# An antibody Fv against glutaredoxin-2, edit by edit

The starting design is an antibody Fv modelled against mitochondrial glutaredoxin-2, where it lies across several helices, a strand and the adjoining loops.

Target sequence: MGNSVSTVGLSNDTAANQIQEIISDNCVVIFSKTTCPYCNMAKKLFEDMNINYTAVELDINTNGSQFQDILEQMTGGRTVPRVFVNGTFVGGATDTKRLHEEGKLLPLVHQCQVKGKTQTAM

Starting design: VH: QVQLVQSGAEVKKPGSSVKVSCKASGGYFEVSLYSWVRQAPGQGLEYLGYIRPLNEITNYNEKFKGRVTITADKSTSTAYMELSSLRSEDTAVYYCARQQQRGFFFFEGFDVWGQGTMVTVSS VL: DVVMTQSPLSLPVTLGQPASISCRSSQSLSLRNGYTSLNWFQQRPGQSPRRLIYKVSNRASGVPDRFSGSGSGTDFTLKISRVEAEDVGVYYCMQSLQGTATFGQGTKLEIK

Modelled complex:
């Protein structure tokens, strides 16, 4: 009976699978918080390119802190944003901005945003 | 298209170290995994470890017990593998190879391989 | 640690005939959502390995359709429907669960 009850009870395995499904089902995924300026910068980069993205807002998600812990294991950092393109971690806001400035972000997105395929965007 | 070009052959004495480089071109270096695999003469393939350059996360084969260090230089798109305390049985061709990780669980097979670097350890 | 066992280790084949290589893992390679981390590589004499098959049955770019992969769980097969002279070399299966890779021992394909 030693369970912490501060959050809704997803196992870590179930939460990791949910993250994997979100990343697999959507071309661009931003794990975000609604009040985060760096998250807004990352969103604006995709918006300026007319690229649809899926934002997962960890500050309003019941399991947001647990997702951050798992994302830390996956990516090496607990901070937001955590940006994924075609299932691949591309970094936080600064890394994503640098890829954009180098002209490398759009080609990564094109690997999964195929015309007529709505399953890669929400 | 990604290409991996490795540094040239090395001849080393037992007890020394070797550092092999692997320069990537034509891709996005930071976001992929760069793995090292070796092949002793007439033998099969043996995994050493990987690095993800973006956040420098590494994974190592336990067999090498801290003798292997894998690093990356993002500014030159180059991964490195250093093997220390060399023995004659470390004589092998050392390959770098690119691998993709999809999310948390899915590691794809090595889609691009370098040309290999022969390392000879002789007394 | 996942052990990968190939059979046969030596495979002499007559040109134009089929070839089949078996790979068995010490534990299931199946992951949630149907992903299975089983790969096949070809190494021609004097060359680096190249990927033939990933995710059990998907041919890598540029691989002829005479190569096919199948299997599930712990038992996997690479087939060559009609062996050609250029197919000479060593074939390896590989698992990549959790980012660590292990290879089978290799199967040397030779022309009789």

Binder residues are marked HC (heavy chain) or LC (light chain), and unmarked residues belong to the target. Numbering runs sequentially along each chain and follows no antibody scheme. Every structure and binding effect here is computed rather than measured.

In CDR-H1, HC Tyr28 rests against Lys104, Pro107 and Leu108, HC Glu30 forms a salt bridge with Arg98, and HC Val31 touches Thr88 and Val90. CDR-H2 reaches from Met74 and Thr75 to Phe89, Val90 and Asp95. CDR-H3 gathers around Gln20 and the Asn86–Gly87 loop, while LC Arg32 leans on Asn17.

## HC Gly103 to Leu

Of the starting design and the HC Gly103 to Leu candidate, the better predicted binder is the start, by far. The glycine makes a backbone-to-backbone hydrogen bond with Gly87, whereas the leucine version cannot be placed reliably. Such a close approach may leave no room for a side chain.

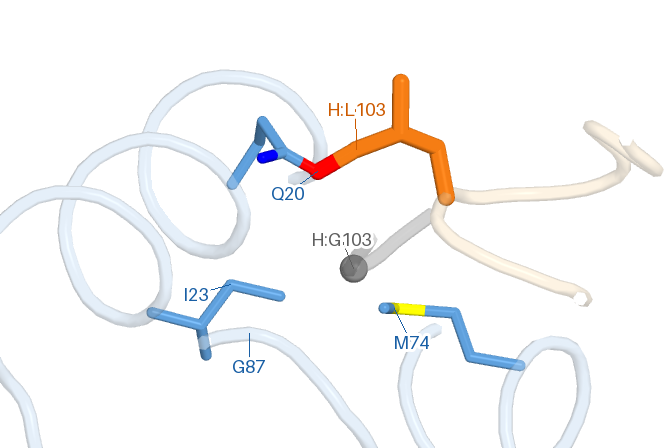
HC Gly103 to Leu near Gln20, Ile23, Met74 and Gly87, with the old residue gray, the new one orange and target residues blue. In every panel, a dashed line is a polar contact in that particular model; the text goes by what most predictions agree on, which may be fewer bonds.

## HC Phe104 to Ser and HC Phe106 to Val

With HC Phe104 to Ser and HC Phe106 to Val, the modelled interaction loses much of its strength. The rings lay against Met74 and Gln20 respectively, and without them no convincing complex emerges. Lost packing surface is a plausible cause, though neither edit is isolated.

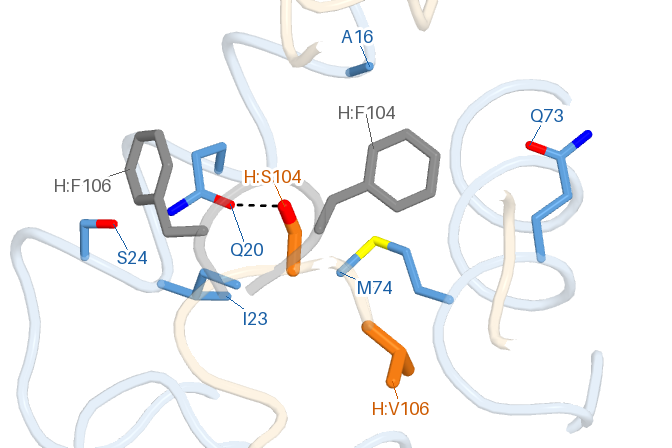
HC Phe104 to Ser and HC Phe106 to Val near Ala16, Gln20 and Met74.

## HC Gly103 to Ala

If HC Gly103 is changed to Ala, binding is expected to be far poorer. The backbone pairing with Gly87 gives way to an uncertain placement. Even a methyl group may crowd this spot, or the loop may need backbone angles that only glycine adopts easily.

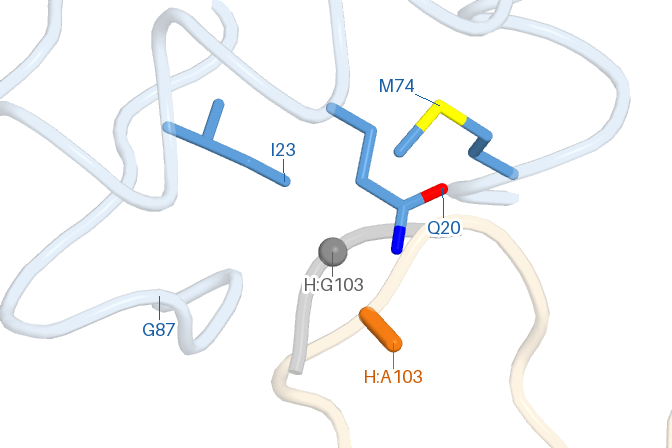
HC Gly103 to Ala beside Gln20, Ile23, Met74 and Gly87.

## HC Arg52 to Leu and HC Leu54 to Asn

With HC Arg52 to Leu and HC Leu54 to Asn, the Fv is predicted to bind far less avidly. HC Arg52 donated a hydrogen bond to the Met74 backbone, and HC Leu54 covered Phe89, Val90 and Asp95. The new contacts are unresolved, but removing a donor and putting an amide on a largely hydrophobic patch could both hurt.

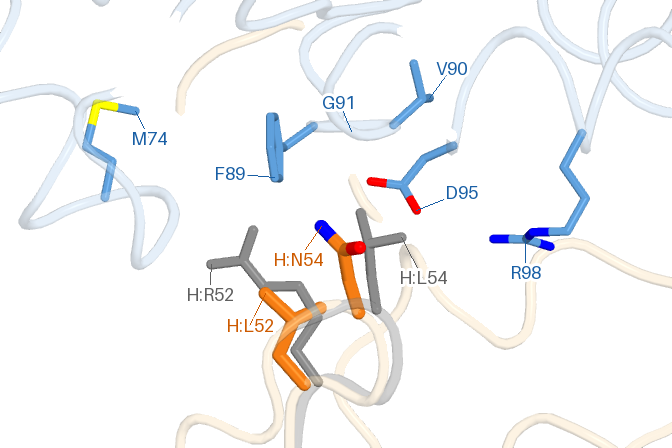
HC Arg52 to Leu and HC Leu54 to Asn, overlaid on the earlier pose near Met74, Phe89, Val90 and Asp95.

## HC Phe105 to Tyr and LC Asn33 to Met

Next to the running best, the candidate with HC Phe105 to Tyr and LC Asn33 to Met is predicted to bind better. The tyrosine stays against Ala16 and Gln20 and adds a hydrogen bond to Asn17. Where the asparagine only grazed Glu21, the longer methionine lies along Gln20 and Glu21.

Either gain might outweigh the losses elsewhere: HC Tyr28's packing against Lys104 and HC Arg52's bond to Met74. Both edits are carried forward.

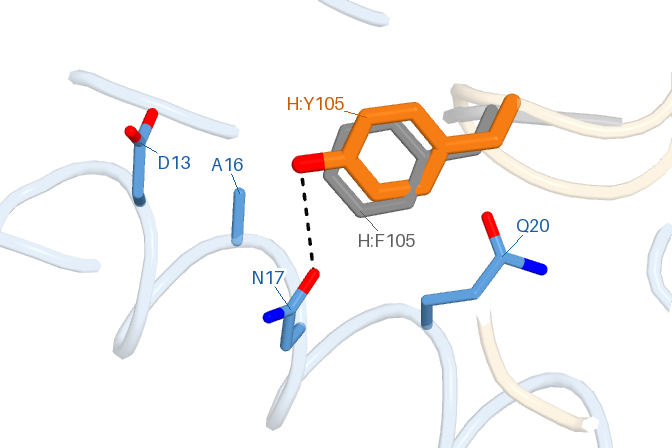
HC Phe105 to Tyr beside Asp13, Ala16, Asn17 and Gln20.

## HC Gln101 to Asp and HC Arg102 to Gly

The computed effect of HC Gln101 to Asp with HC Arg102 to Gly is unfavorable for binding. HC position 101 remains peripheral, but the arginine's hydrogen bonds to Gln20, Asn86 and Thr88 disappear. HC Gly103 and HC Tyr105 also lose bonds, although HC Arg52 and HC Phe104 gain contacts. A second consecutive glycine may loosen the loop, or the new negative charge may be unwelcome.

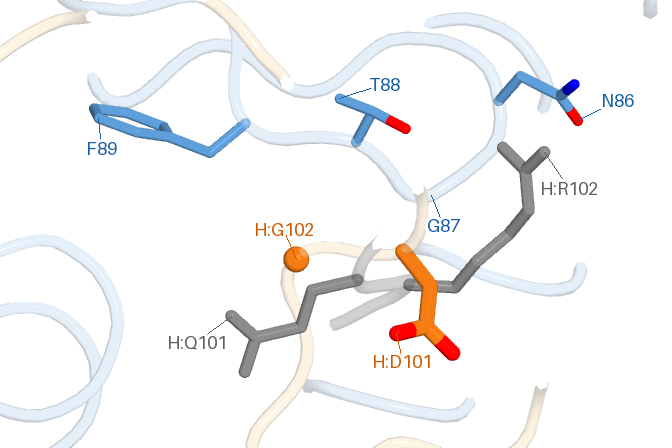
HC Gln101 to Asp and HC Arg102 to Gly beside Asn86, Gly87 and Thr88.

## HC Phe104 to Tyr

Of the running best and the HC Phe104 to Tyr candidate, the better predicted binder is the candidate. The residue keeps its Met74 contact and its backbone bond to Gln20, reaches Ala16 and Ile70, and now hydrogen-bonds to Gln73, which it previously just touched. Tyrosine seems to suit a hydrophobic patch with a polar rim. Elsewhere, HC Arg52 regains its Met74 bond and HC Tyr105 bonds to the Asp13 backbone. The edit is kept.

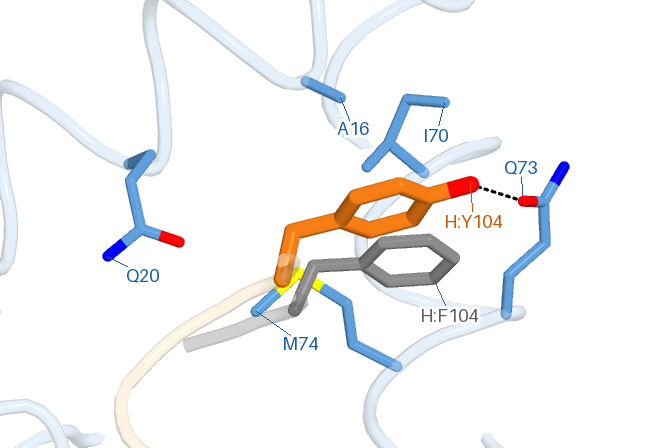
HC Phe104 to Tyr among Ala16, Gln20, Ile70, Gln73 and Met74.

## HC Arg102 to Thr

With HC Arg102 to Thr, the modelled interaction keeps roughly the strength of the running best. Threonine gives up the arginine's hydrogen bonds and merely brushes Gln20, Ile23 and Gly87. The bonds from HC Gly103 to Gly87 and HC Tyr105 to Asn17 also go, while HC Tyr104 adds packing against Gln73. The contacts do not explain the even result, and the edit is not kept.

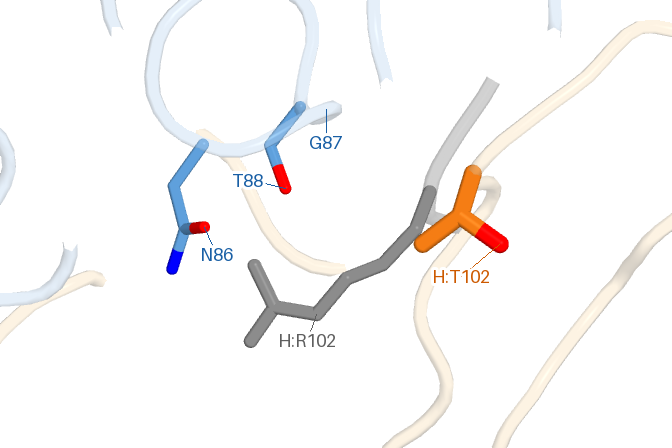
HC Arg102 to Thr beside Asn86, Gly87 and Thr88.

## HC Gly103 to Ala and HC Tyr105 to Phe

If HC Gly103 to Ala and HC Tyr105 to Phe are made together, binding is expected to be much poorer. No trustworthy arrangement is found. Phenylalanine lacks the hydroxyl to bond with Asp13 and Asn17, but the alanine, already damaging alone, could account for the drop.

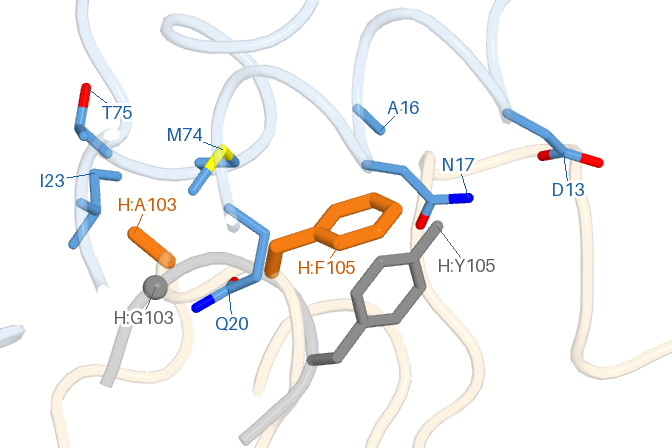
HC Gly103 to Ala and HC Tyr105 to Phe near Asp13, Asn17, Gln20 and Met74.

## HC Glu30 to Trp and HC Asn55 to Tyr

With HC Glu30 to Trp and HC Asn55 to Tyr, the Fv is predicted to bind much less tightly. The original residues supplied the Arg98 salt bridge and a hydrogen bond to the Thr75 backbone. The candidate's position is uncertain, but bulky rings probably substitute poorly for these polar contacts.

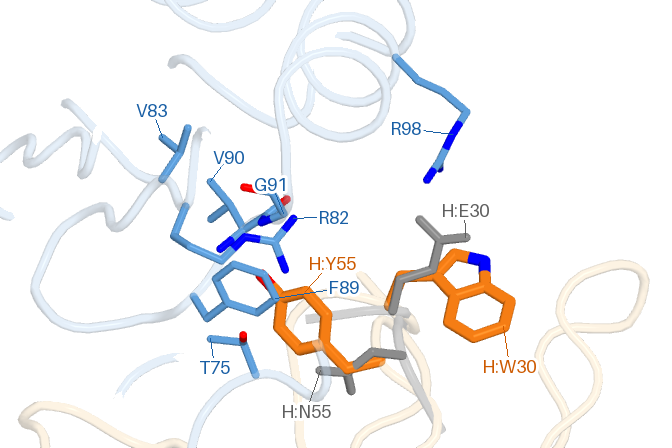
HC Glu30 to Trp and HC Asn55 to Tyr, overlaid on the earlier pose near Thr75, Phe89 and Arg98.

## HC Val31 to Tyr and HC Tyr104 to Asp

Next to the running best, the candidate with HC Val31 to Tyr and HC Tyr104 to Asp is computed to bind far worse. It has no dependable fit. Tyrosine may be too large for the valine's place against Thr88 and Val90, and aspartate would bring a charge to where a ring covered Ala16, Ile70 and Met74.

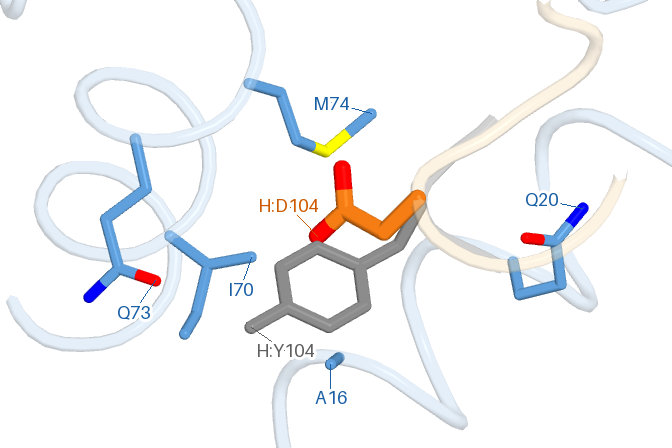
HC Tyr104 to Asp, overlaid on the earlier pose near Ala16, Ile70, Gln73 and Met74.

## HC Tyr28 to Arg and HC Arg52 to Gly

The predicted effect of HC Tyr28 to Arg with HC Arg52 to Gly is strongly unfavorable. The tyrosine lay against Lys104 and Leu108, where arginine might be repelled by the lysine. Glycine, meanwhile, has no side chain to reach the Met74 backbone. Without a reliable structure, both explanations remain tentative.

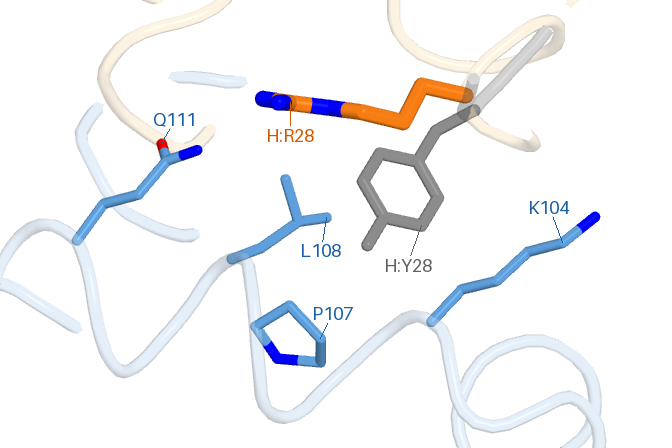
HC Tyr28 to Arg, overlaid on the earlier pose near Lys104, Pro107, Leu108 and Gln111.

## HC Tyr28 to Asp and HC Gln101 to His

Between the running best and the candidate with HC Tyr28 to Asp and HC Gln101 to His, the prediction heavily favors the running best. The new geometry is unclear. Aspartate probably cannot replace the ring's packing against Lys104 and Leu108, and histidine could disturb CDR-H3 where glutamine only skimmed Met74, Gly87 and Thr88.

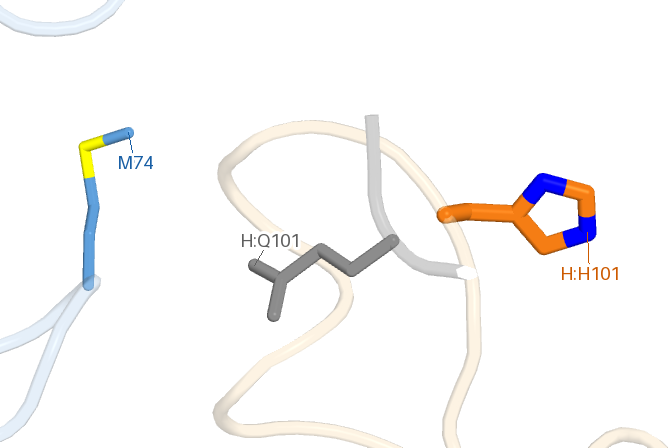
HC Gln101 to His beside Met74.

## HC Ile57 to Leu and HC Arg102 to Lys

With HC Ile57 to Leu and HC Arg102 to Lys, the modelled interaction gains strength over the running best. Leucine keeps the isoleucine's contact with Gly76 but leaves Thr75. Lysine preserves the positive charge and the bonds to Gln20, Asn86 and Thr88. HC Arg52 now touches Phe89, while HC Tyr105 loses its Asp13 bond. These small shifts do not clearly explain the gain, and both edits are carried forward.

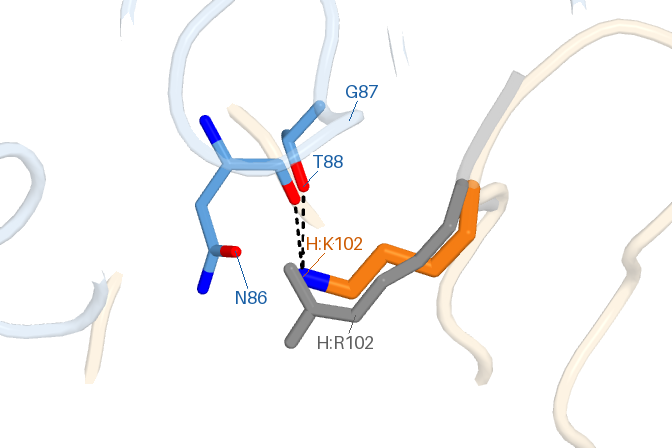
HC Arg102 to Lys beside Asn86, Gly87 and Thr88.

## HC Gly103 to Asp

If HC Gly103 is changed to Asp, binding is expected to be far poorer. Aspartate presses against Gln20, the backbone pairing with Gly87 is lost, and HC Tyr105 loses its bonds to Asn17 and Gln20. This suggests that a side chain here pushes the surrounding loop out of place.

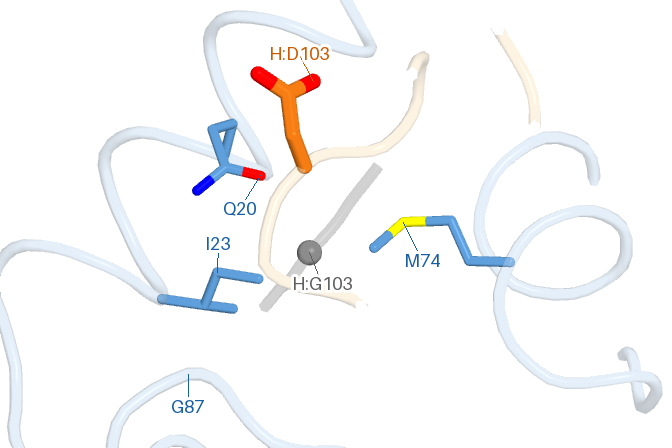
HC Gly103 to Asp among Gln20, Ile23, Met74 and Gly87.

## HC Tyr28 to Ile and LC Arg32 to Phe

With HC Tyr28 to Ile and LC Arg32 to Phe, the Fv is predicted to bind about as before. In the running best, the tyrosine touches Leu108 and bonds to Gln111, whereas isoleucine sits against Lys104 and Leu108. Phenylalanine keeps the arginine's Asn17 contact and adds Gln20. The extra packing may offset lost contacts, including HC Glu30's salt bridge to Arg98. Neither edit is kept.

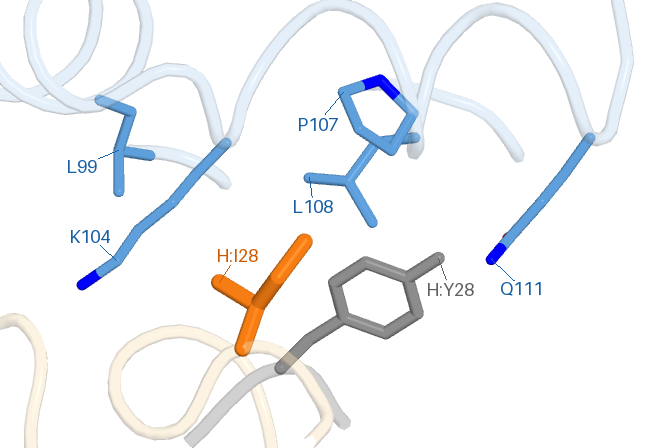
HC Tyr28 to Ile near Lys104, Leu108 and Gln111.

## What this target wants from a binder

The best design overall carries HC Ile57 to Leu, HC Arg102 to Lys, HC Phe104 to Tyr, HC Phe105 to Tyr and LC Asn33 to Met. It is predicted to bind far better than the start, with a confidently modelled interface.

Final design: VH: QVQLVQSGAEVKKPGSSVKVSCKASGGYFEVSLYSWVRQAPGQGLEYLGYIRPLNELTNYNEKFKGRVTITADKSTSTAYMELSSLRSEDTAVYYCARQQQKGYYFFEGFDVWGQGTMVTVSS VL: DVVMTQSPLSLPVTLGQPASISCRSSQSLSLRMGYTSLNWFQQRPGQSPRRLIYKVSNRASGVPDRFSGSGSGTDFTLKISRVEAEDVGVYYCMQSLQGTATFGQGTKLEIK

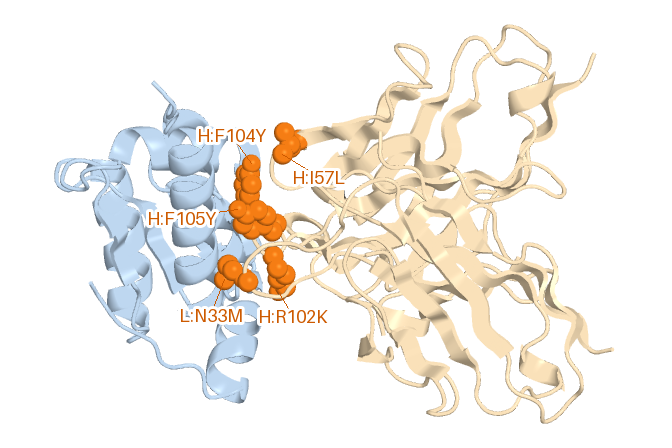
The final complex, with the target pale blue, the binder pale orange and side chains that differ from the start as orange spheres.

The predictions favor a CDR-H3 that fits closely between Gln20 and Gly87, with glycine at HC position 103 followed by aromatic residues. Tyrosine at HC position 104, covering Ala16, Ile70 and Met74 and bonding to Gln73, is the only gain traced to a single edit. HC Tyr105 with LC Met33, and HC Leu57 with HC Lys102, are favored as pairs, and HC position 102 also tolerates threonine.

On the weaker evidence of paired edits, the predictions favor hydrophobic packing from HC Val31 and HC Leu54 around Val90, tyrosine or isoleucine at HC position 28, and hydrogen bonds to the target backbone from HC Arg52 and HC Asn55. They disfavor shrinking the CDR-H3 rings, placing charges at HC positions 28 or 104, and adding bulky rings at HC positions 30, 31 or 55. Most consistently, they disfavor replacing HC Gly103.